The target is a DUF5678 domain-containing protein from Lachnospiraceae, or one domain of it, with the sequence: MTKKEKQRLHRELQSYYSKGIPLLLNGKKSTVKGIEKACRIAEAGEYMRDYIQDERGKLLGLSFDYIGKSSP

The starting binder is an antibody Fv, numbered sequentially along each chain: VH: QVQLVQSGAEVKKPGSSVKVSCKASGYVFTSFLISWVRQAPGQGLEYLGIINAYNGFTNYNEKFKGRVTITADKSTSTAYMELSSLRSEDTAVYYCARKPRGSYDAKLNTDVWGQGTMVTVSS VL: DVVMTQSPLSLPVTLGQPASISCRSSQSLYVYPLGDLLYWFQQRPGQSPRRLIYEVSNRDSGVPDRFSGSGSGTDFTLKISRVEAEDVGVYYCMQGRHSPYTFGQGTKLEIK

The two are predicted to dock like this:
Amino acid sequence: MTKKEKQRLHRELQSYYSKGIPLLLNGKKSTVKGIEKACRIAEAGEYMRDYIQDERGKLLGLSFDYIGKSSP
Amino acid sequence: QVQLVQSGAEVKKPGSSVKVSCKASGYVFTSFLISWVRQAPGQGLEYLGIINAYNGFTNYNEKFKGRVTITADKSTSTAYMELSSLRSEDTAVYYCARKPRGSYDAKLNTDVWGQGTMVTVSS
Amino acid sequence: DVVMTQSPLSLPVTLGQPASISCRSSQSLYVYPLGDLLYWFQQRPGQSPRRLIYEVSNRDSGVPDRFSGSGSGTDFTLKISRVEAEDVGVYYCMQGRHSPYTFGQGTKLEIK
Repeated sequence: MTKKEKQRLHRELQSYYSKGIPLLLNGKKSTVKGIEKACRIAEAGEYMRDYIQDERGKLLGLSFDYIGKSSP
Repeated sequence: QVQLVQSGAEVKKPGSSVKVSCKASGYVFTSFLISWVRQAPGQGLEYLGIINAYNGFTNYNEKFKGRVTITADKSTSTAYMELSSLRSEDTAVYYCARKPRGSYDAKLNTDVWGQGTMVTVSS
Repeated sequence: DVVMTQSPLSLPVTLGQPASISCRSSQSLYVYPLGDLLYWFQQRPGQSPRRLIYEVSNRDSGVPDRFSGSGSGTDFTLKISRVEAEDVGVYYCMQGRHSPYTFGQGTKLEIK
């Protein structure tokens, strides 16, 4: 990940954290640092954001789901 | 009750395109990823791709050489898979599936599949 | 593409007896910190596939506890402790570590 990508990810995750929105990795509870480490260490794999919502569209959680090594 | 209902069977000529729909109900459509898988007669399963219904991002199996396009329409809670430049070997049942995810909420980890859409490619 | 090899391809079993299905991958399925991204699916006659097991050993909701998964790295196993009539169908392993996701060729479980 580039320096800019790391900074954007950090700001995004901190924003959710400060709002009390649970952060998940493959649907299991995680942390800001845990997700940042996973995304940095991913072996050319890609995480896709999974926006978990209630029936009214309220964000209940954000999961980073591993979708495997991909090519652009 | 969570359901994925797919469009009906299609018969297509080689070189044409097919677009299969997958209508979701009973859950928040934008809250889950939708994947597409096919099964040729008497054969195993083959992955086509996945879409994030929230933001429209996709990931595709490169084997299809850009012939596959997966889209989602939030207003109708419907995902679509389009396969172009059809060949006889594209004859298969096409499934959409809501990608389950690991979670301490068992409802969020429920596997849900459409009923399948038979696409027959013949001259 | 990662090749997933299942054994056996045909598995006739007496009701009430155990069944075991092997799955081998051509590459490691490990991803830090997720673990091995190996999944098991069941397809009953005339039905859509259904996921049974995710990430090697975790049962999906509504899957009976007679189903269990194990393994690591490249070697994985699905076990059914006591086969019931409703277990008839084809079982597939799938890897989620490498794009594209790939399935084994399937194991047809039959009651003899």

The site consists mainly of target strands and their adjoining loops. The heavy chain lies along target Met48 to Glu55, while the light chain surrounds target Tyr66 and reaches Asn26, Ile41 and Lys69. Binder residues are labelled heavy or light throughout; all others belong to the target. Every structure and outcome here is a computed prediction, untested by experiment.

The first trial pairs heavy valine 28 to threonine with heavy tyrosine 54 to aspartate, and the predicted outcome for engagement is a large loss. Originally, heavy Val28 rests against Glu55, and heavy Tyr54 against Tyr51 and Gln53. The variant cannot be placed reliably, so its contacts are unknown.

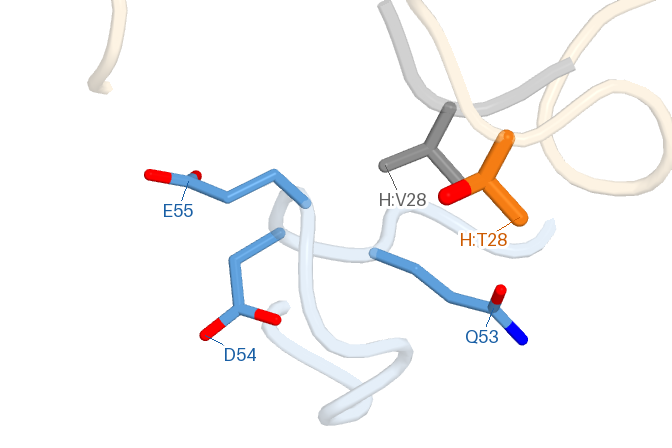
Heavy valine 28 to threonine, with the old side chain gray, the new one orange, and target Gln53, Asp54 and Glu55 blue. Throughout, dashed lines are the polar contacts of just the one model drawn; the discussion ignores those that don't recur across predictions.

Heavy tyrosine 54 to aspartate, taken alone, gives a steep predicted regression from the running best. Again no dependable pose emerges. This mutation suffices for the loss, probably because a short, charged side chain cannot replace an aromatic ring against Tyr51 and Gln53.

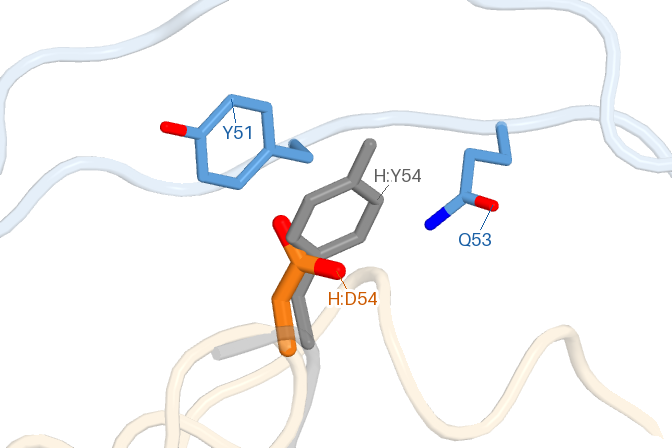
Heavy tyrosine 54 to aspartate, laid onto the earlier design's pose beside target Tyr51 and Gln53.

In the variant combining heavy serine 31 to tyrosine with heavy asparagine 55 to histidine, modelled recognition is far poorer. Heavy Ser31 hydrogen-bonds to the backbone of Tyr51 and Gln53, whereas heavy Asn55 only grazes Tyr51. A bulky ring may not fit the serine's place, but the variant's pose is too uncertain to tell.

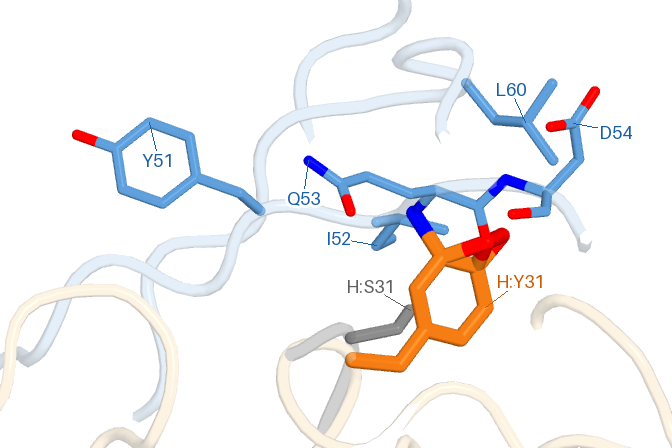
Heavy serine 31 to tyrosine, near target Tyr51 to Asp54.

The computed outcome of light tyrosine 32 to arginine with light arginine 97 to glycine is an improvement, and both are carried forward. Light 32 gives up its contacts with Lys37 and now only brushes Ile41. Light 97 loses a salt bridge with Glu43 and a hydrogen bond to Tyr66, keeping its backbone bond with Lys69. These losses do not explain the gain.

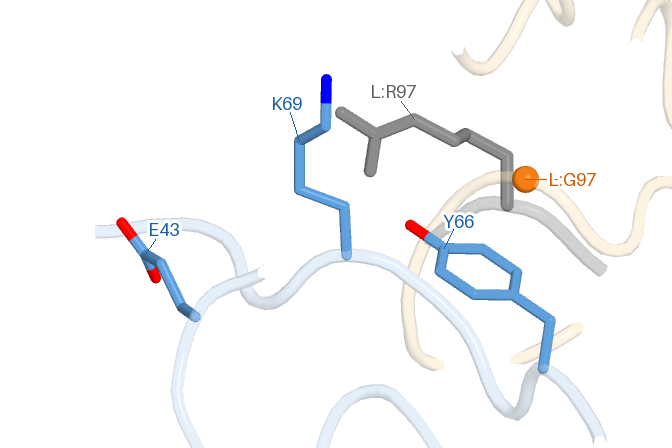
Light arginine 97 to glycine, with target Glu43, Tyr66 and Lys69.

Heavy tyrosine 54 to phenylalanine with light valine 31 to glycine is predicted to fall far behind the running best. Phenylalanine preserves the packing against Tyr51 and Gln53, but glycine abandons the valine's contact with Tyr66, and heavy Thr30 loses its backbone hydrogen bond to Gln53. Uncovering Tyr66 is a plausible cause, though it is not isolated.

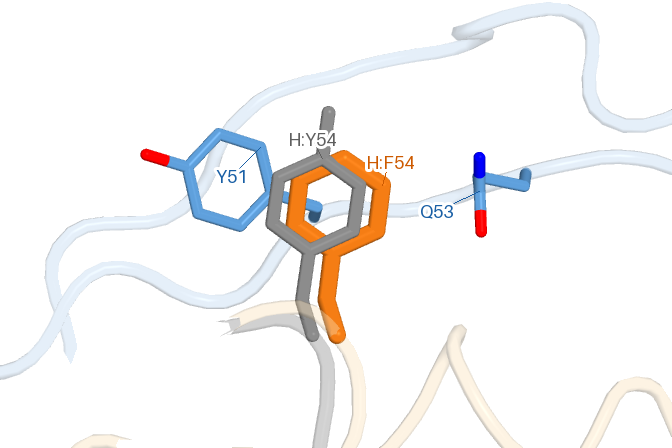
Heavy tyrosine 54 to phenylalanine, beside target Tyr51 and Gln53.

In the heavy glycine 102 to asparagine variant, predicted recognition is about the same. The glycine scarcely meets Gly27, while the asparagine hydrogen-bonds to the backbone of Asn26. That bond may merely replace one to water, and the mutation is not kept.

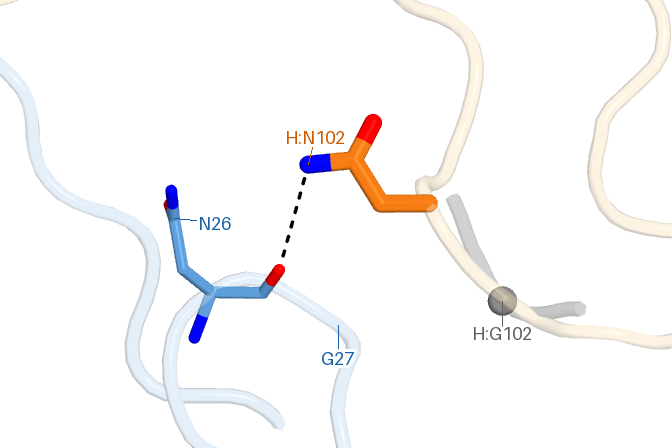
Heavy glycine 102 to asparagine, near target Asn26 and Gly27.

The expected effect of heavy isoleucine 51 to tyrosine with light histidine 98 to tyrosine is better engagement, and both join the running best. Light Tyr98 lies against Lys69, which the histidine hardly reaches; aromatic rings generally suit lysine's long aliphatic stem. Heavy Tyr51 makes no lasting target contact, where the isoleucine skims Met48, and heavy Phe57 replaces heavy Asn52 against that methionine.

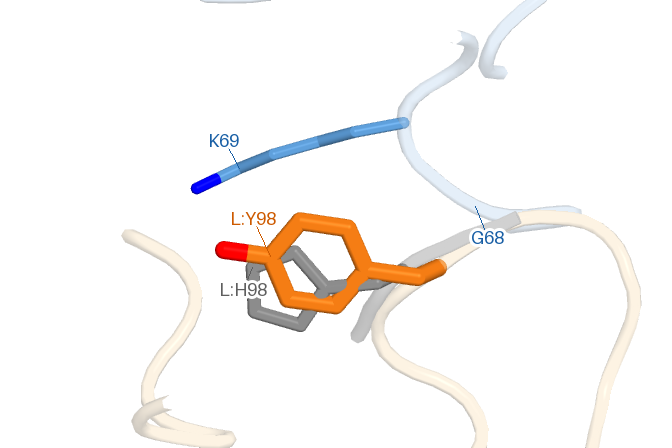
Light histidine 98 to tyrosine, with target Gly68 and Lys69.

Heavy arginine 101 to methionine with light leucine 34 to serine produces a large computed regression. Methionine still touches Ile52 but cannot form the salt bridge with Asp50, and the bridge from heavy Lys99 to Asp65 also disappears. Serine trades the leucine's packing among Leu25, Asn26, Tyr47 and Tyr66 for a hydrogen bond to Asn26. Either mutation could be responsible, and a new bridge from light Arg32 to Glu43 does not compensate.

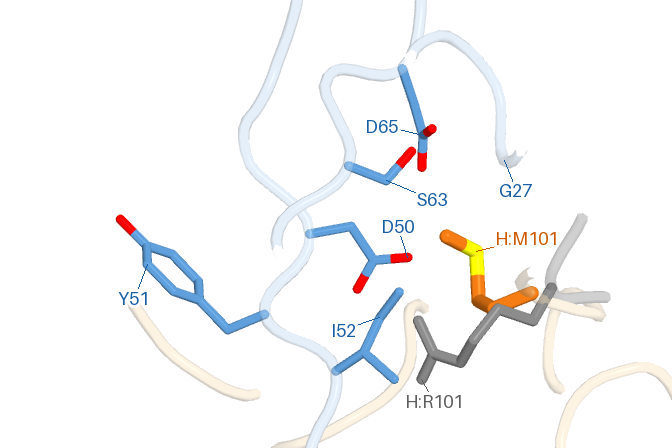
Heavy arginine 101 to methionine, near target Asp50, Ile52 and Asp65.

With heavy phenylalanine 57 to aspartate and heavy tyrosine 104 to proline, modelled recognition is essentially intact. Heavy 57 largely withdraws from Met48, and heavy 104 leaves Leu24 and Ile52. Both rings appear dispensable here, though neither mutation is kept.

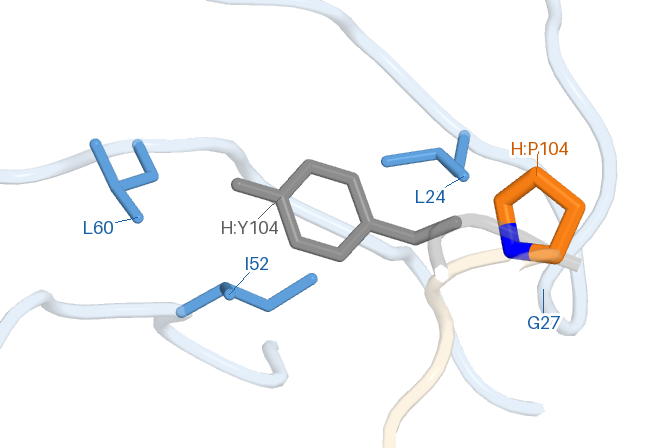
Heavy tyrosine 104 to proline, with target Leu24, Gly27, Ile52 and Leu60.

The predicted outcome of heavy leucine 33 to histidine is an improvement, and it is carried forward. Both side chains sit against Met48 and Asp50, but the polar imidazole may be a better neighbour for the carboxylate. Further away, heavy Tyr104 gains packing with Pro22 and Lys29 and a backbone hydrogen bond with Gly27.

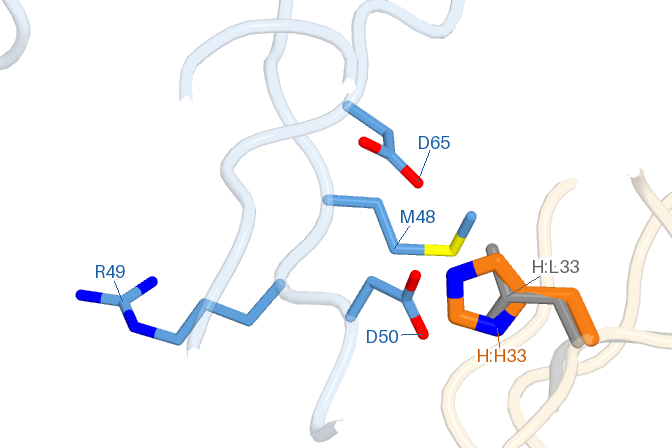
Heavy leucine 33 to histidine, near target Met48, Arg49, Asp50 and Asp65.

Heavy valine 28 to threonine with heavy tyrosine 54 to aspartate, applied to the new running best, gives a severe modelled regression. The threonine exchanges packing against Glu55 for a hydrogen bond to the Asp54 backbone. The aspartate leaves Gln53 and scarcely reaches Tyr51, while heavy Thr30 and heavy Ser31 also lose contacts with Gln53. The ring therefore seems to steady neighbouring interactions too.

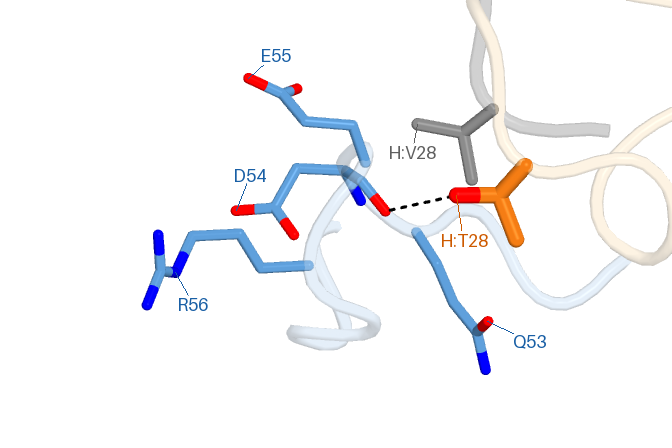
Heavy valine 28 to threonine, beside target Gln53 to Arg56.

In the variant with heavy tyrosine 54 to phenylalanine and heavy arginine 101 to lysine, predicted recognition is little changed, and the running best stands. The ring still covers Tyr51 and Gln53, and lysine retains both the Asp50 salt bridge and the Ile52 contact. The hydroxyl thus looks unnecessary, which points to light Gly31 as the likelier cause of the earlier loss involving heavy Phe54.

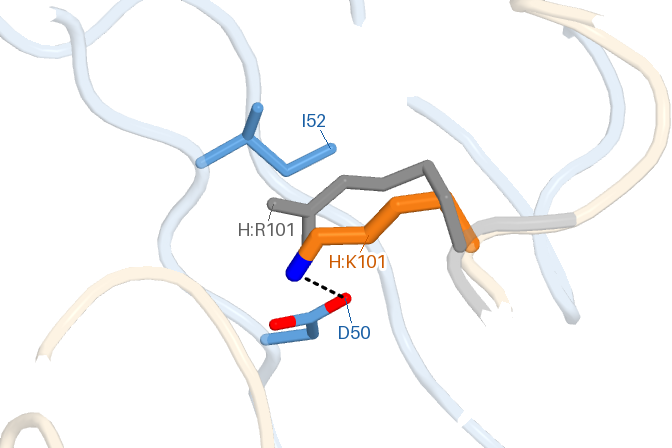
Heavy arginine 101 to lysine, with target Asp50 and Ile52.

The computed outcome of heavy tyrosine 104 to proline with light tyrosine 98 to histidine is a loss of engagement. Proline forfeits packing with Pro22, Leu24 and Lys29, and both heavy 104 and heavy Ser103 lose backbone bonds with Gly27. Histidine only brushes Gly68 and Lys69, where light Tyr98 rests on Lys69 and Pro72. This trial cannot separate the two effects.

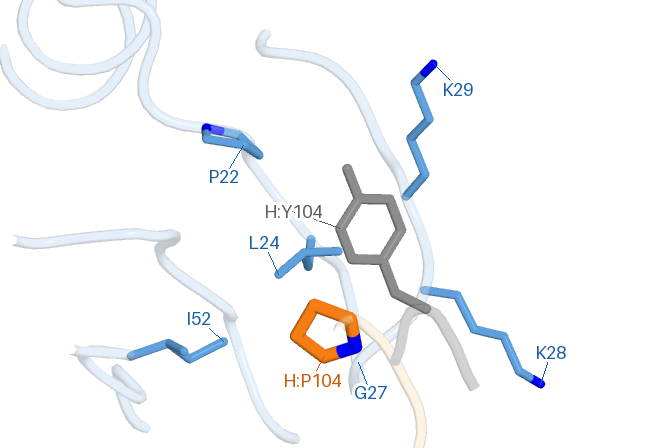
Heavy tyrosine 104 to proline, near target Pro22, Leu24, Gly27 and Lys29.

Heavy lysine 99 to methionine is a predicted regression from the running best. The lysine's contact with Asp65 is marginal, and methionine makes no steady contact. Although heavy His33 gains a hydrogen bond to Asp65, heavy Arg101 loses its hold on Asp50 and Ile52, suggesting that the lysine's charge helps position this loop over the acidic patch.

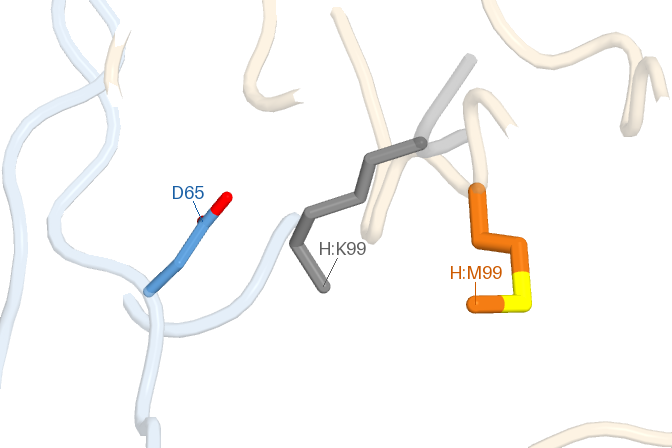
Heavy lysine 99 to methionine, beside target Asp65.

In the variant carrying only light tyrosine 98 to histidine, modelled recognition is far poorer. Packing against Lys69 and Pro72 fades, and heavy Ser103 and heavy Tyr104 lose contacts as well. This isolates light Tyr98 as important, although the contacts do not explain why the reversion costs more alone than alongside heavy Pro104.

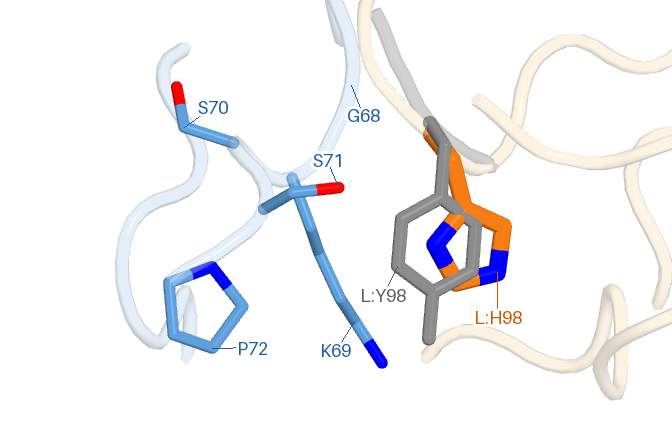
Light tyrosine 98 to histidine, with target Gly68 to Pro72.

The best design overall carries heavy His33, heavy Tyr51, light Arg32, light Gly97 and light Tyr98. It is predicted to engage the target far better than the start, through a confidently modelled interface. Its sequence is: VH: QVQLVQSGAEVKKPGSSVKVSCKASGYVFTSFHISWVRQAPGQGLEYLGIYNAYNGFTNYNEKFKGRVTITADKSTSTAYMELSSLRSEDTAVYYCARKPRGSYDAKLNTDVWGQGTMVTVSS VL: DVVMTQSPLSLPVTLGQPASISCRSSQSLYVRPLGDLLYWFQQRPGQSPRRLIYEVSNRDSGVPDRFSGSGSGTDFTLKISRVEAEDVGVYYCMQGGYSPYTFGQGTKLEIK

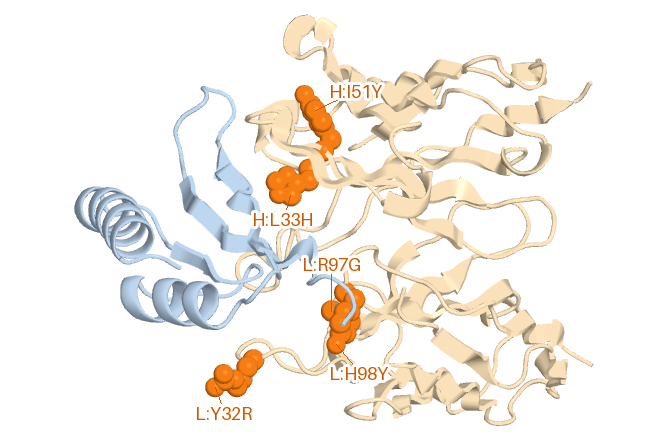
The final complex, with the target pale blue, the binder pale orange and side chains differing from the start as orange spheres.

Against this target, the predictions most clearly favour an aromatic ring at heavy 54, against Tyr51 and Gln53, and tyrosine at light 98, against Lys69 and Pro72. Near Asp50 and Asp65, they prefer histidine over leucine at heavy 33, lysine at heavy 99 and probably a positive charge at heavy 101. Paired mutations suggest, less firmly, keeping heavy 31 small and retaining aliphatic side chains at light 31 and light 34 around Tyr66. Light Arg32 and light Gly97 are supported only as a pair, while heavy 57 and heavy 104 appear more tolerant. The predictions disfavour aspartate at heavy 54, histidine at light 98 and replacing the basic residues over the acidic patch with methionine.